Tuning a nanobody against Fe2+ transport system protein A

The target is Fe2+ transport system protein A from Rhodospirillales: MIDDCNDCCGDTKNDKTLADLKAGEQSTIICISGDDSLKRRLSSMGVVKGTQISLDRKAPLGDPRAYELMGYKLSLRQAEAKQIVIEG

The starting nanobody, numbered sequentially along its chain: EVQLVESGGGVVQPGGSLRLSCAASGSISSNNVMAWYRQAPGKQRELVAIITYSGNTYSADSVKGRFTISRVNAKDTVYLQMNSLRPEDTALYYCIMIEIGYYYNEEYWGQGTLVTVSS

The two are predicted to dock like this:
Amino acid sequence: MIDDCNDCCGDTKNDKTLADLKAGEQSTIICISGDDSLKRRLSSMGVVKGTQISLDRKAPLGDPRAYELMGYKLSLRQAEAKQIVIEG
Amino acid sequence: EVQLVESGGGVVQPGGSLRLSCAASGSISSNNVMAWYRQAPGKQRELVAIITYSGNTYSADSVKGRFTISRVNAKDTVYLQMNSLRPEDTALYYCIMIEIGYYYNEEYWGQGTLVTVSS
Repeated sequence: MIDDCNDCCGDTKNDKTLADLKAGEQSTIICISGDDSLKRRLSSMGVVKGTQISLDRKAPLGDPRAYELMGYKLSLRQAEAKQIVIEG
Repeated sequence: EVQLVESGGGVVQPGGSLRLSCAASGSISSNNVMAWYRQAPGKQRELVAIITYSGNTYSADSVKGRFTISRVNAKDTVYLQMNSLRPEDTALYYCIMIEIGYYYNEEYWGQGTLVTVSS
């Protein structure tokens, strides 16, 4: 559809995802590779193309992990984070 | 346990302006995100704009520069200022609030307010 923010073009299999982000590291969201339900829910919480997002410095290994975006903290499970493609 | 009531929809000519309001009531935490969605006849719902509790915003490319989202946290109310309206903006506009928890998020939807842009 026109205006589908966060849709990934092409194959995302080898792309860097939010699950690859290290504590304190920041990146920019490119797209979401999951199904439409996941895309809608994540988009509603500000997980949209162009948004800066970082992994909380105090985020220990575990599930879910706390990320910072748009002036707030959002916990995401690794299964979700693997479907959020980022720069870099 | 959050209720959202939209208002401000109506019929307007192309190039006109409307301001939508959405008042939230109930047990509202300060860790929430509010957004506007719209659905035109025969189309899927699409995200229009987002505003976080701290005031950070995002707008879809199709409305960027024409629509502005804002909020007044003391009133638990979000607004959508719609300028330079086009026939393509005709849709049912929904307010949504997501209360952000550590393990679970709670999503609430309003009933919608109709915006019609036609001569």

Nothing was measured in a lab; every structure and outcome here is a computed prediction.

The first candidate changed the binder's valine 33 to isoleucine, asparagine 56 to glutamate and tyrosine 103 to arginine. The old residues rested against the target's Tyr72, Met70 and Pro64, respectively. Predicted affinity fell sharply, and no reliable pose emerged to show why. The starting design remained the reference, the best so far on which each candidate was built.

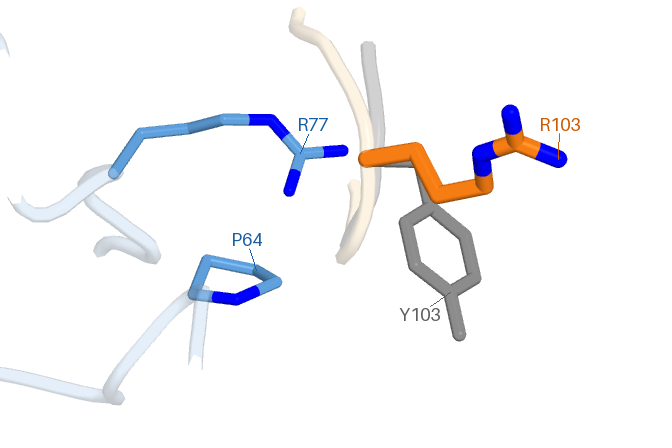
Tyrosine 103 to arginine near Pro64 and Arg77, with the old side chain gray, the new one orange and target residues blue. Only one of the repeated predictions is pictured each time, with dashes for its possible hydrogen bonds; the text goes by what most predictions agree on, which may be fewer bonds.

Next came isoleucine 50 to leucine, threonine 52 to alanine and isoleucine 96 to tyrosine. Thr52 had touched the target's Met70 and Tyr72 and hydrogen-bonded to the Met70 backbone, while both isoleucines grazed its Ser44. With these swaps, binding was expected to weaken greatly. The pose was uncertain, but alanine cannot make threonine's side-chain hydrogen bond, and tyrosine may have been too bulky.

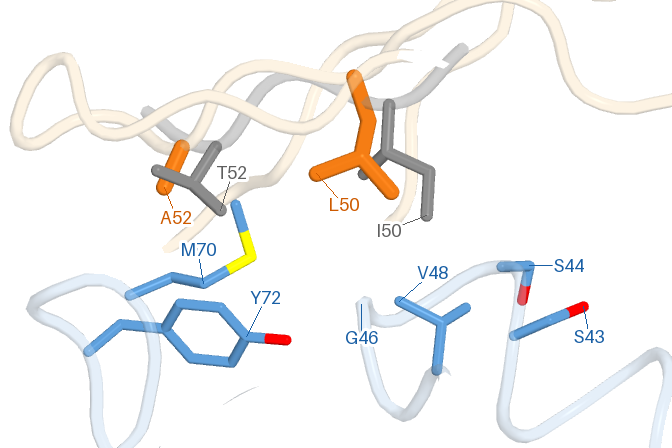
Isoleucine 50 to leucine and threonine 52 to alanine near target Ser44, Met70 and Tyr72.

The binder was then altered by threonine 52 to isoleucine, tyrosine 58 to phenylalanine and tyrosine 102 to tryptophan. Tyr58 had leaned on the target's Val48, and Tyr102 on its Pro64 and Ser75, with a hydrogen bond to the Pro64 backbone. The modelled grip loosened drastically, leaving no trustworthy pose. Each swap removed a hydroxyl, though none could be blamed alone.

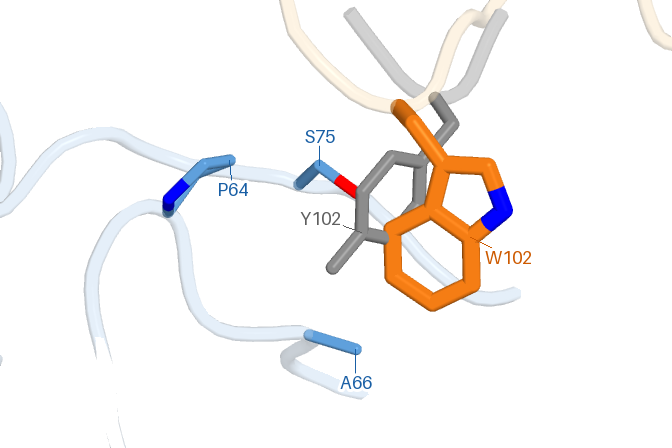
Tyrosine 102 to tryptophan near target Pro64, Ala66 and Ser75.

Another candidate combined isoleucine 98 to valine, tyrosine 103 to glutamate and glutamate 107 to serine. Ile98 had sat against the target's helical Ser44 and Met45, Tyr103 against its Pro64, and Glu107 had formed a salt bridge with its Arg40. This variant was predicted to bind worse. Val98 kept both neighbors, but the Pro64 packing and the salt bridge disappeared, which probably accounted for some of the loss.

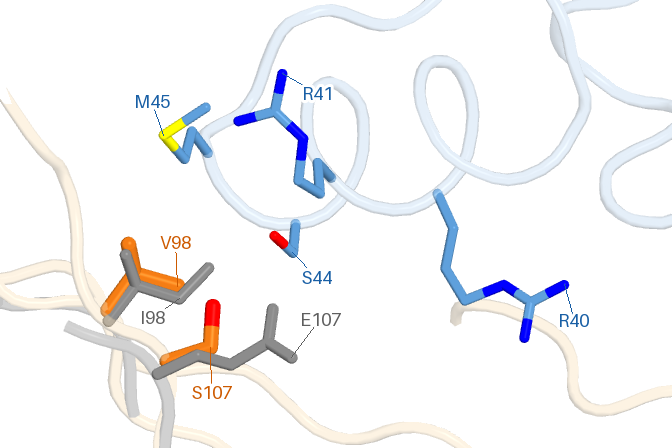
Isoleucine 98 to valine and glutamate 107 to serine near target Arg40, Arg41, Ser44 and Met45.

Threonine 57 to serine, tyrosine 58 to aspartate and isoleucine 100 to valine followed. Thr57 had only brushed the target's Met70, whereas Tyr58 met its Val48 and Ile100 nestled among its Met45, Tyr72 and Leu74. Much of the computed affinity was lost, along with any dependable pose. Trimming side chains, and adding a charge, plausibly suited these greasy surfaces poorly.

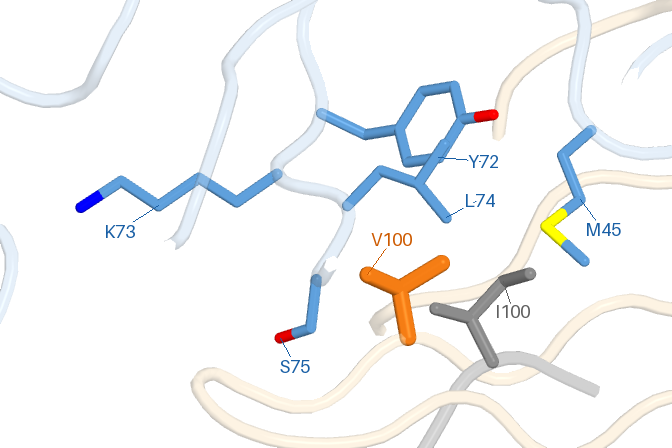
Isoleucine 100 to valine near target Met45, Tyr72 and Leu74.

The next swaps were threonine 52 to proline, tyrosine 103 to arginine and asparagine 105 to histidine. The old residues touched the target's Met70 and Tyr72, its Pro64, and its Met45, respectively. With these in place, binding was predicted to improve, and the candidate became the reference.

Pro52 gave up threonine's hydrogen bond but kept its packing, and the binder's Asn56 gained a backbone-to-backbone bond with the target's Met70. Arg103 stayed against the target's Pro64 and added hydrogen bonds with its Asp63 and Arg77. His105 kept the target's Met45 and reached the backbone of its Ser75. These added polar links likely helped, although the same arginine had fared badly in the first candidate, so context mattered.

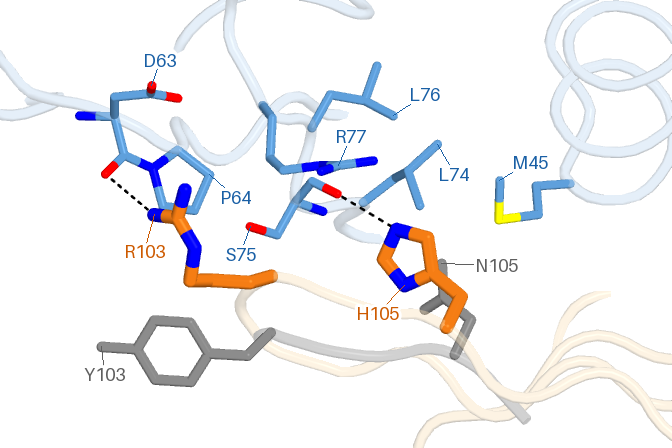
Tyrosine 103 to arginine and asparagine 105 to histidine near target Met45, Asp63, Pro64, Ser75 and Arg77.

The new reference was altered by valine 33 to tyrosine, isoleucine 50 to serine and proline 52 to isoleucine. Together, the old residues covered the target's Met70 and Tyr72. The predicted grip became far looser, with no convincing pose. Crowding at 33 and 52, or lost hydrophobic contact at 50, could have been responsible.

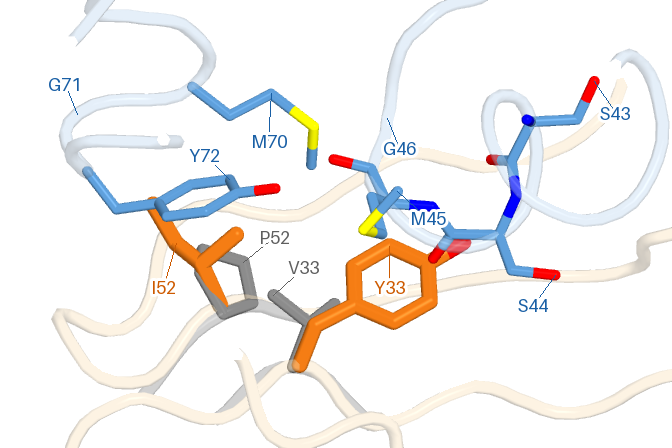
Valine 33 to tyrosine and proline 52 to isoleucine, laid onto the reference pose near target Met70 and Tyr72.

Glycine 55 to aspartate, asparagine 56 to glutamate and glutamate 107 to arginine came next. Gly55 had skimmed the target's Met70 and Gly71, Asn56 had bonded to its Met70, and Glu107 now lay loosely beside its Arg41 and Ser44. This variant bound far worse in the prediction and could not be placed reliably. An arginine facing the target's arginine-bearing helix may have been repelled.

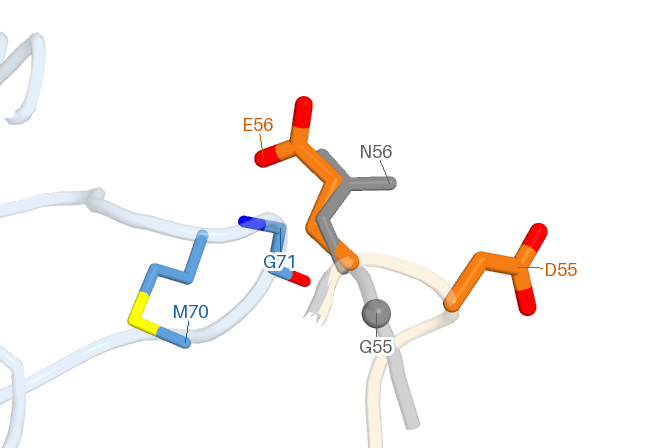
Glycine 55 to aspartate and asparagine 56 to glutamate, laid onto the reference pose near target Met70 and Gly71.

The following candidate carried isoleucine 50 to valine, glycine 55 to leucine and tyrosine 102 to phenylalanine. Ile50 and Gly55 had bordered the target's Met70, while Tyr102 lay on its Pro64 and made a backbone hydrogen bond with its Ser75. Expected affinity dropped steeply, and the pose was unresolved. Two swaps were conservative, casting suspicion on the loss of glycine, which allows backbone turns that other residues resist.

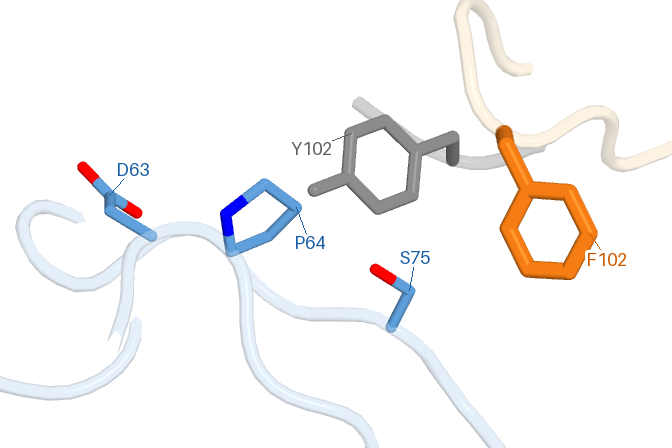
Tyrosine 102 to phenylalanine, laid onto the reference pose near target Asp63, Pro64 and Ser75.

Then came serine 54 to glutamine, isoleucine 96 to asparagine and tyrosine 102 to aspartate. Ser54 had hovered near the target's Met70, Gly71 and Tyr72, Ile96 near its Ser44, and Tyr102 had met its Pro64 and Ser75. With these swaps, binding was expected to improve, and all three were carried forward in a new reference.

Gln54 remained peripheral, but Asn96 hydrogen-bonded to the target's Ser44, giving that hydroxyl a polar partner. Asp102 let go of the target's Pro64 while keeping the backbone bond to its Ser75, and the binder's Arg103 gained a salt bridge with the target's Asp63. The new polar pairings probably outweighed the lost ring.

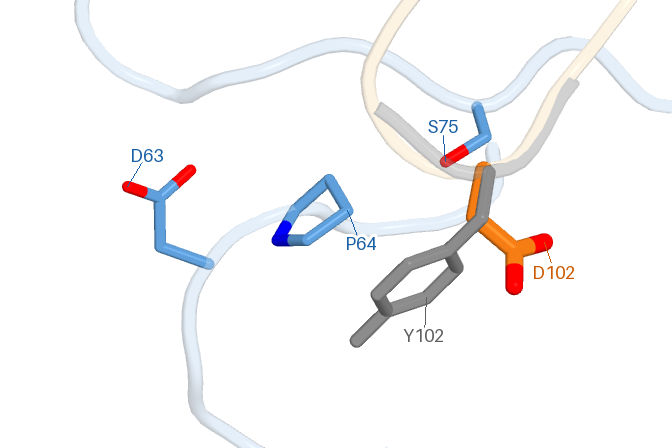
Tyrosine 102 to aspartate near target Asp63, Pro64 and Ser75.

This binder was altered by valine 33 to glycine, glycine 101 to asparagine and glutamate 107 to leucine. Val33 had pressed on the target's Tyr72, Gly101 had grazed its Ser75, and Glu107 now formed salt bridges with its Arg40 and Arg41. The computed grip slackened greatly, with no credible pose. Leucine cannot pair with arginines and glycine offers no side chain to pack, so both were plausible causes.

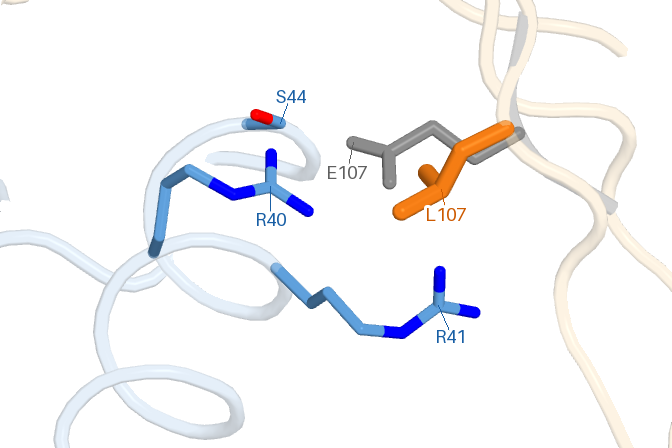
Glutamate 107 to leucine, laid onto the reference pose near target Arg40, Arg41 and Ser44.

Proline 52 to leucine, glycine 55 to lysine and threonine 57 to glutamate were tried together. Pro52 had rested on the target's Met70 and Tyr72, and the other two had skirted its Met70. The variant was predicted to bind far worse. No pose was reliable, but losing both proline and glycine may have reshaped the binder's CDR2 loop.

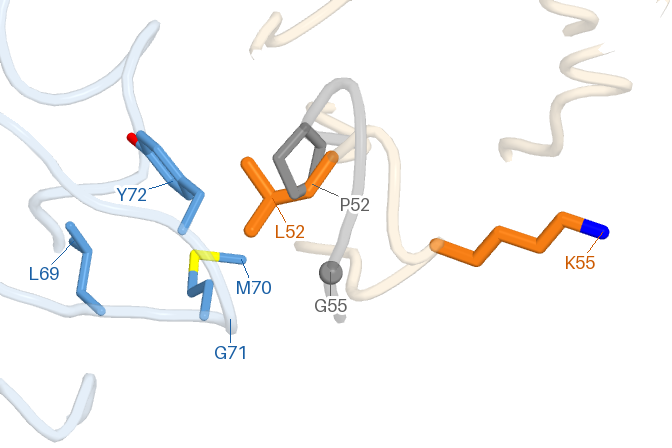
Proline 52 to leucine and glycine 55 to lysine near target Met70, Gly71 and Tyr72.

Another candidate paired proline 52 to tyrosine with threonine 57 to serine and tyrosine 104 to proline. The first two positions faced the target's Met70, and Tyr104 lay against its Arg77. Modelled affinity fell heavily, and the placement was uncertain. A large ring may not have fitted at 52, and proline could have bent the binder's CDR3 loop away from the target.

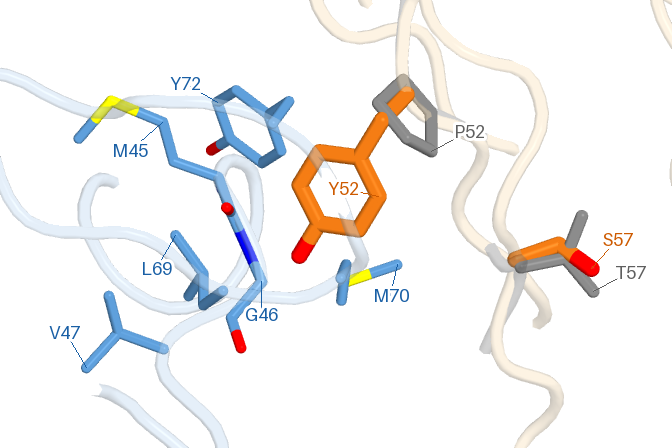
Proline 52 to tyrosine and threonine 57 to serine, laid onto the reference pose near target Met70 and Tyr72.

Next were proline 52 to glutamate, glycine 55 to arginine and isoleucine 100 to arginine. The old residues lined the target's patch of Met45, Met70, Tyr72 and Leu74. With these introduced, binding was expected to weaken severely. There was no dependable pose, but burying charges against such a hydrophobic surface is usually costly.

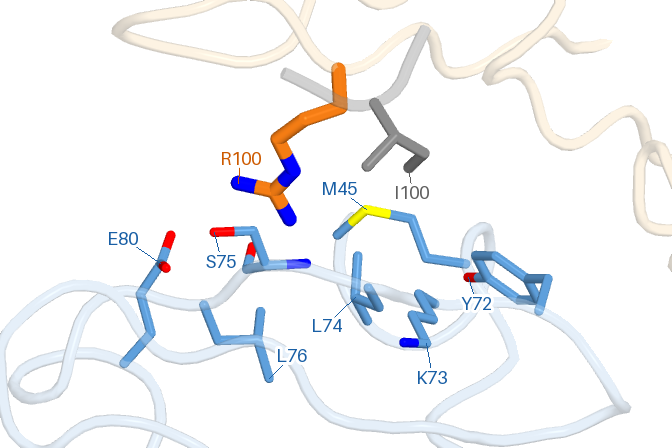
Isoleucine 100 to arginine, laid onto the reference pose near target Met45, Tyr72 and Leu74.

The binder was also altered by glycine 55 to tyrosine, asparagine 56 to tyrosine and tyrosine 58 to aspartate. All three old residues neighbored the target's Met70, and Tyr58 also covered its Val48. The predicted grip was much looser, and no clear pose formed. Two new rings may have crowded the turn, while aspartate was a poor match for nonpolar neighbors.

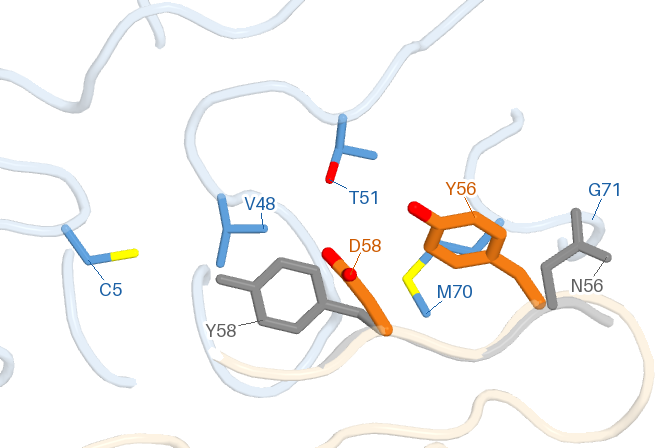
Asparagine 56 to tyrosine and tyrosine 58 to aspartate, laid onto the reference pose near target Val48, Met70 and Gly71.

Asparagine 56 to threonine, tyrosine 58 to isoleucine and arginine 103 to asparagine followed. Asn56 and Tyr58 had flanked the target's Met70, and Arg103 had engaged its Asp63, Pro64 and Arg77. This variant was computed to bind worse. Thr56 kept the backbone bond but lost its packing, and Ile58 traded the target's Val48 for its Ile2. Asn103, short and neutral, bonded only to the target's Arg77, so the missing salt bridge likely contributed.

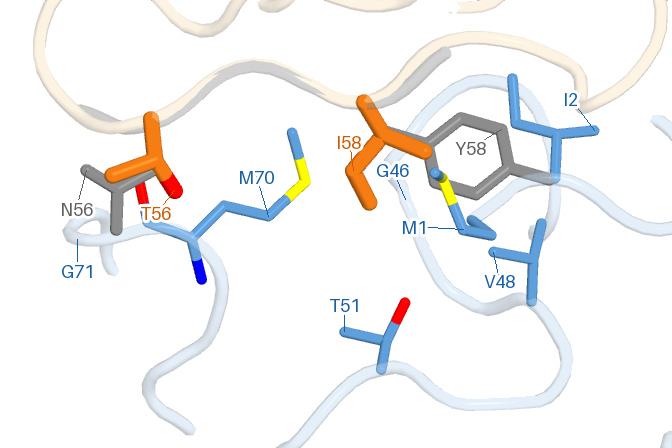
Asparagine 56 to threonine and tyrosine 58 to isoleucine near target Ile2, Val48 and Met70.

Isoleucine 50 to valine, threonine 57 to asparagine and isoleucine 100 to valine made up the next candidate. Ile50 and Thr57 had adjoined the target's Met70, and Ile100 had spanned its Met45, Tyr72 and Leu74. As a result of the swaps, predicted affinity declined. Positions 50 and 57 kept their contacts, but Val100 reached only the target's Leu74, and the binder's Arg103 lost its salt bridge. Valine probably left the hydrophobic pocket underfilled.

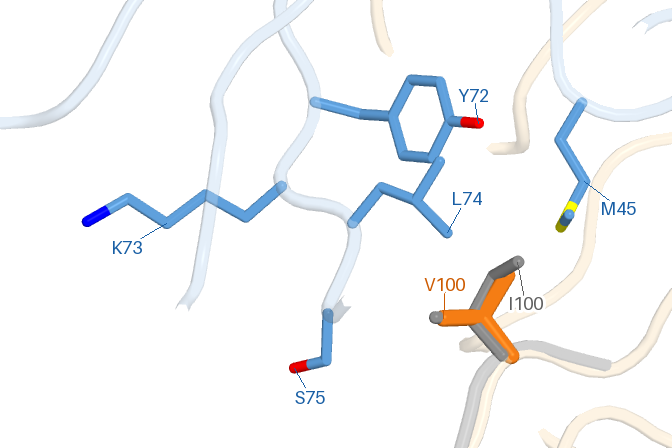
Isoleucine 100 to valine near target Met45, Tyr72 and Leu74.

The overall best was therefore the reference carrying Pro52, Gln54, Asn96, Asp102, Arg103 and His105. It had a confidently modelled interface and was predicted to bind far better than the start.

Its sequence: EVQLVESGGGVVQPGGSLRLSCAASGSISSNNVMAWYRQAPGKQRELVAIIPYQGNTYSADSVKGRFTISRVNAKDTVYLQMNSLRPEDTALYYCNMIEIGDRYHEEYWGQGTLVTVSS

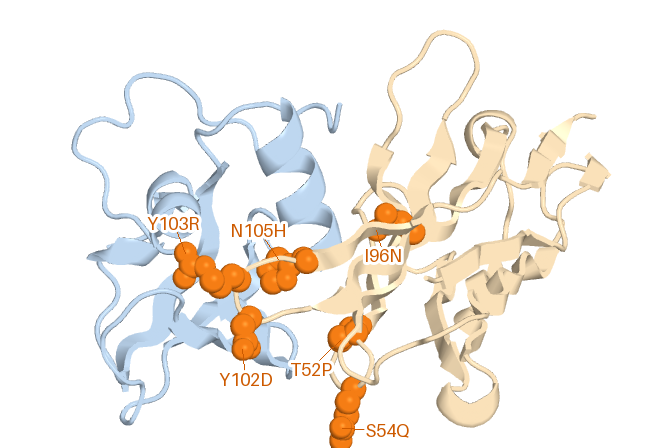
The whole final complex, with the target pale blue, the binder pale orange and side chains that differ from the start as orange spheres.

Because swaps always came in groups, the lessons are inferences. The predictions favor a snug nonpolar core, with the binder's Val33, Ile50, Pro52, Tyr58, Ile98 and Ile100 covering the target's Met45, Val48, Met70, Tyr72 and Leu74. Around it they favor matched polar partners: Asn56 for the target's Met70 backbone, Asn96 and Tyr37 for its Ser44, Asp102 and His105 for its Ser75, Arg103 for its Asp63 and Arg77, and Glu107 for its Arg40 and Arg41. They argue against bulk or charge in the core, shortening Ile100, removing either charged anchor at 103 or 107, and replacing Pro52 or Gly55.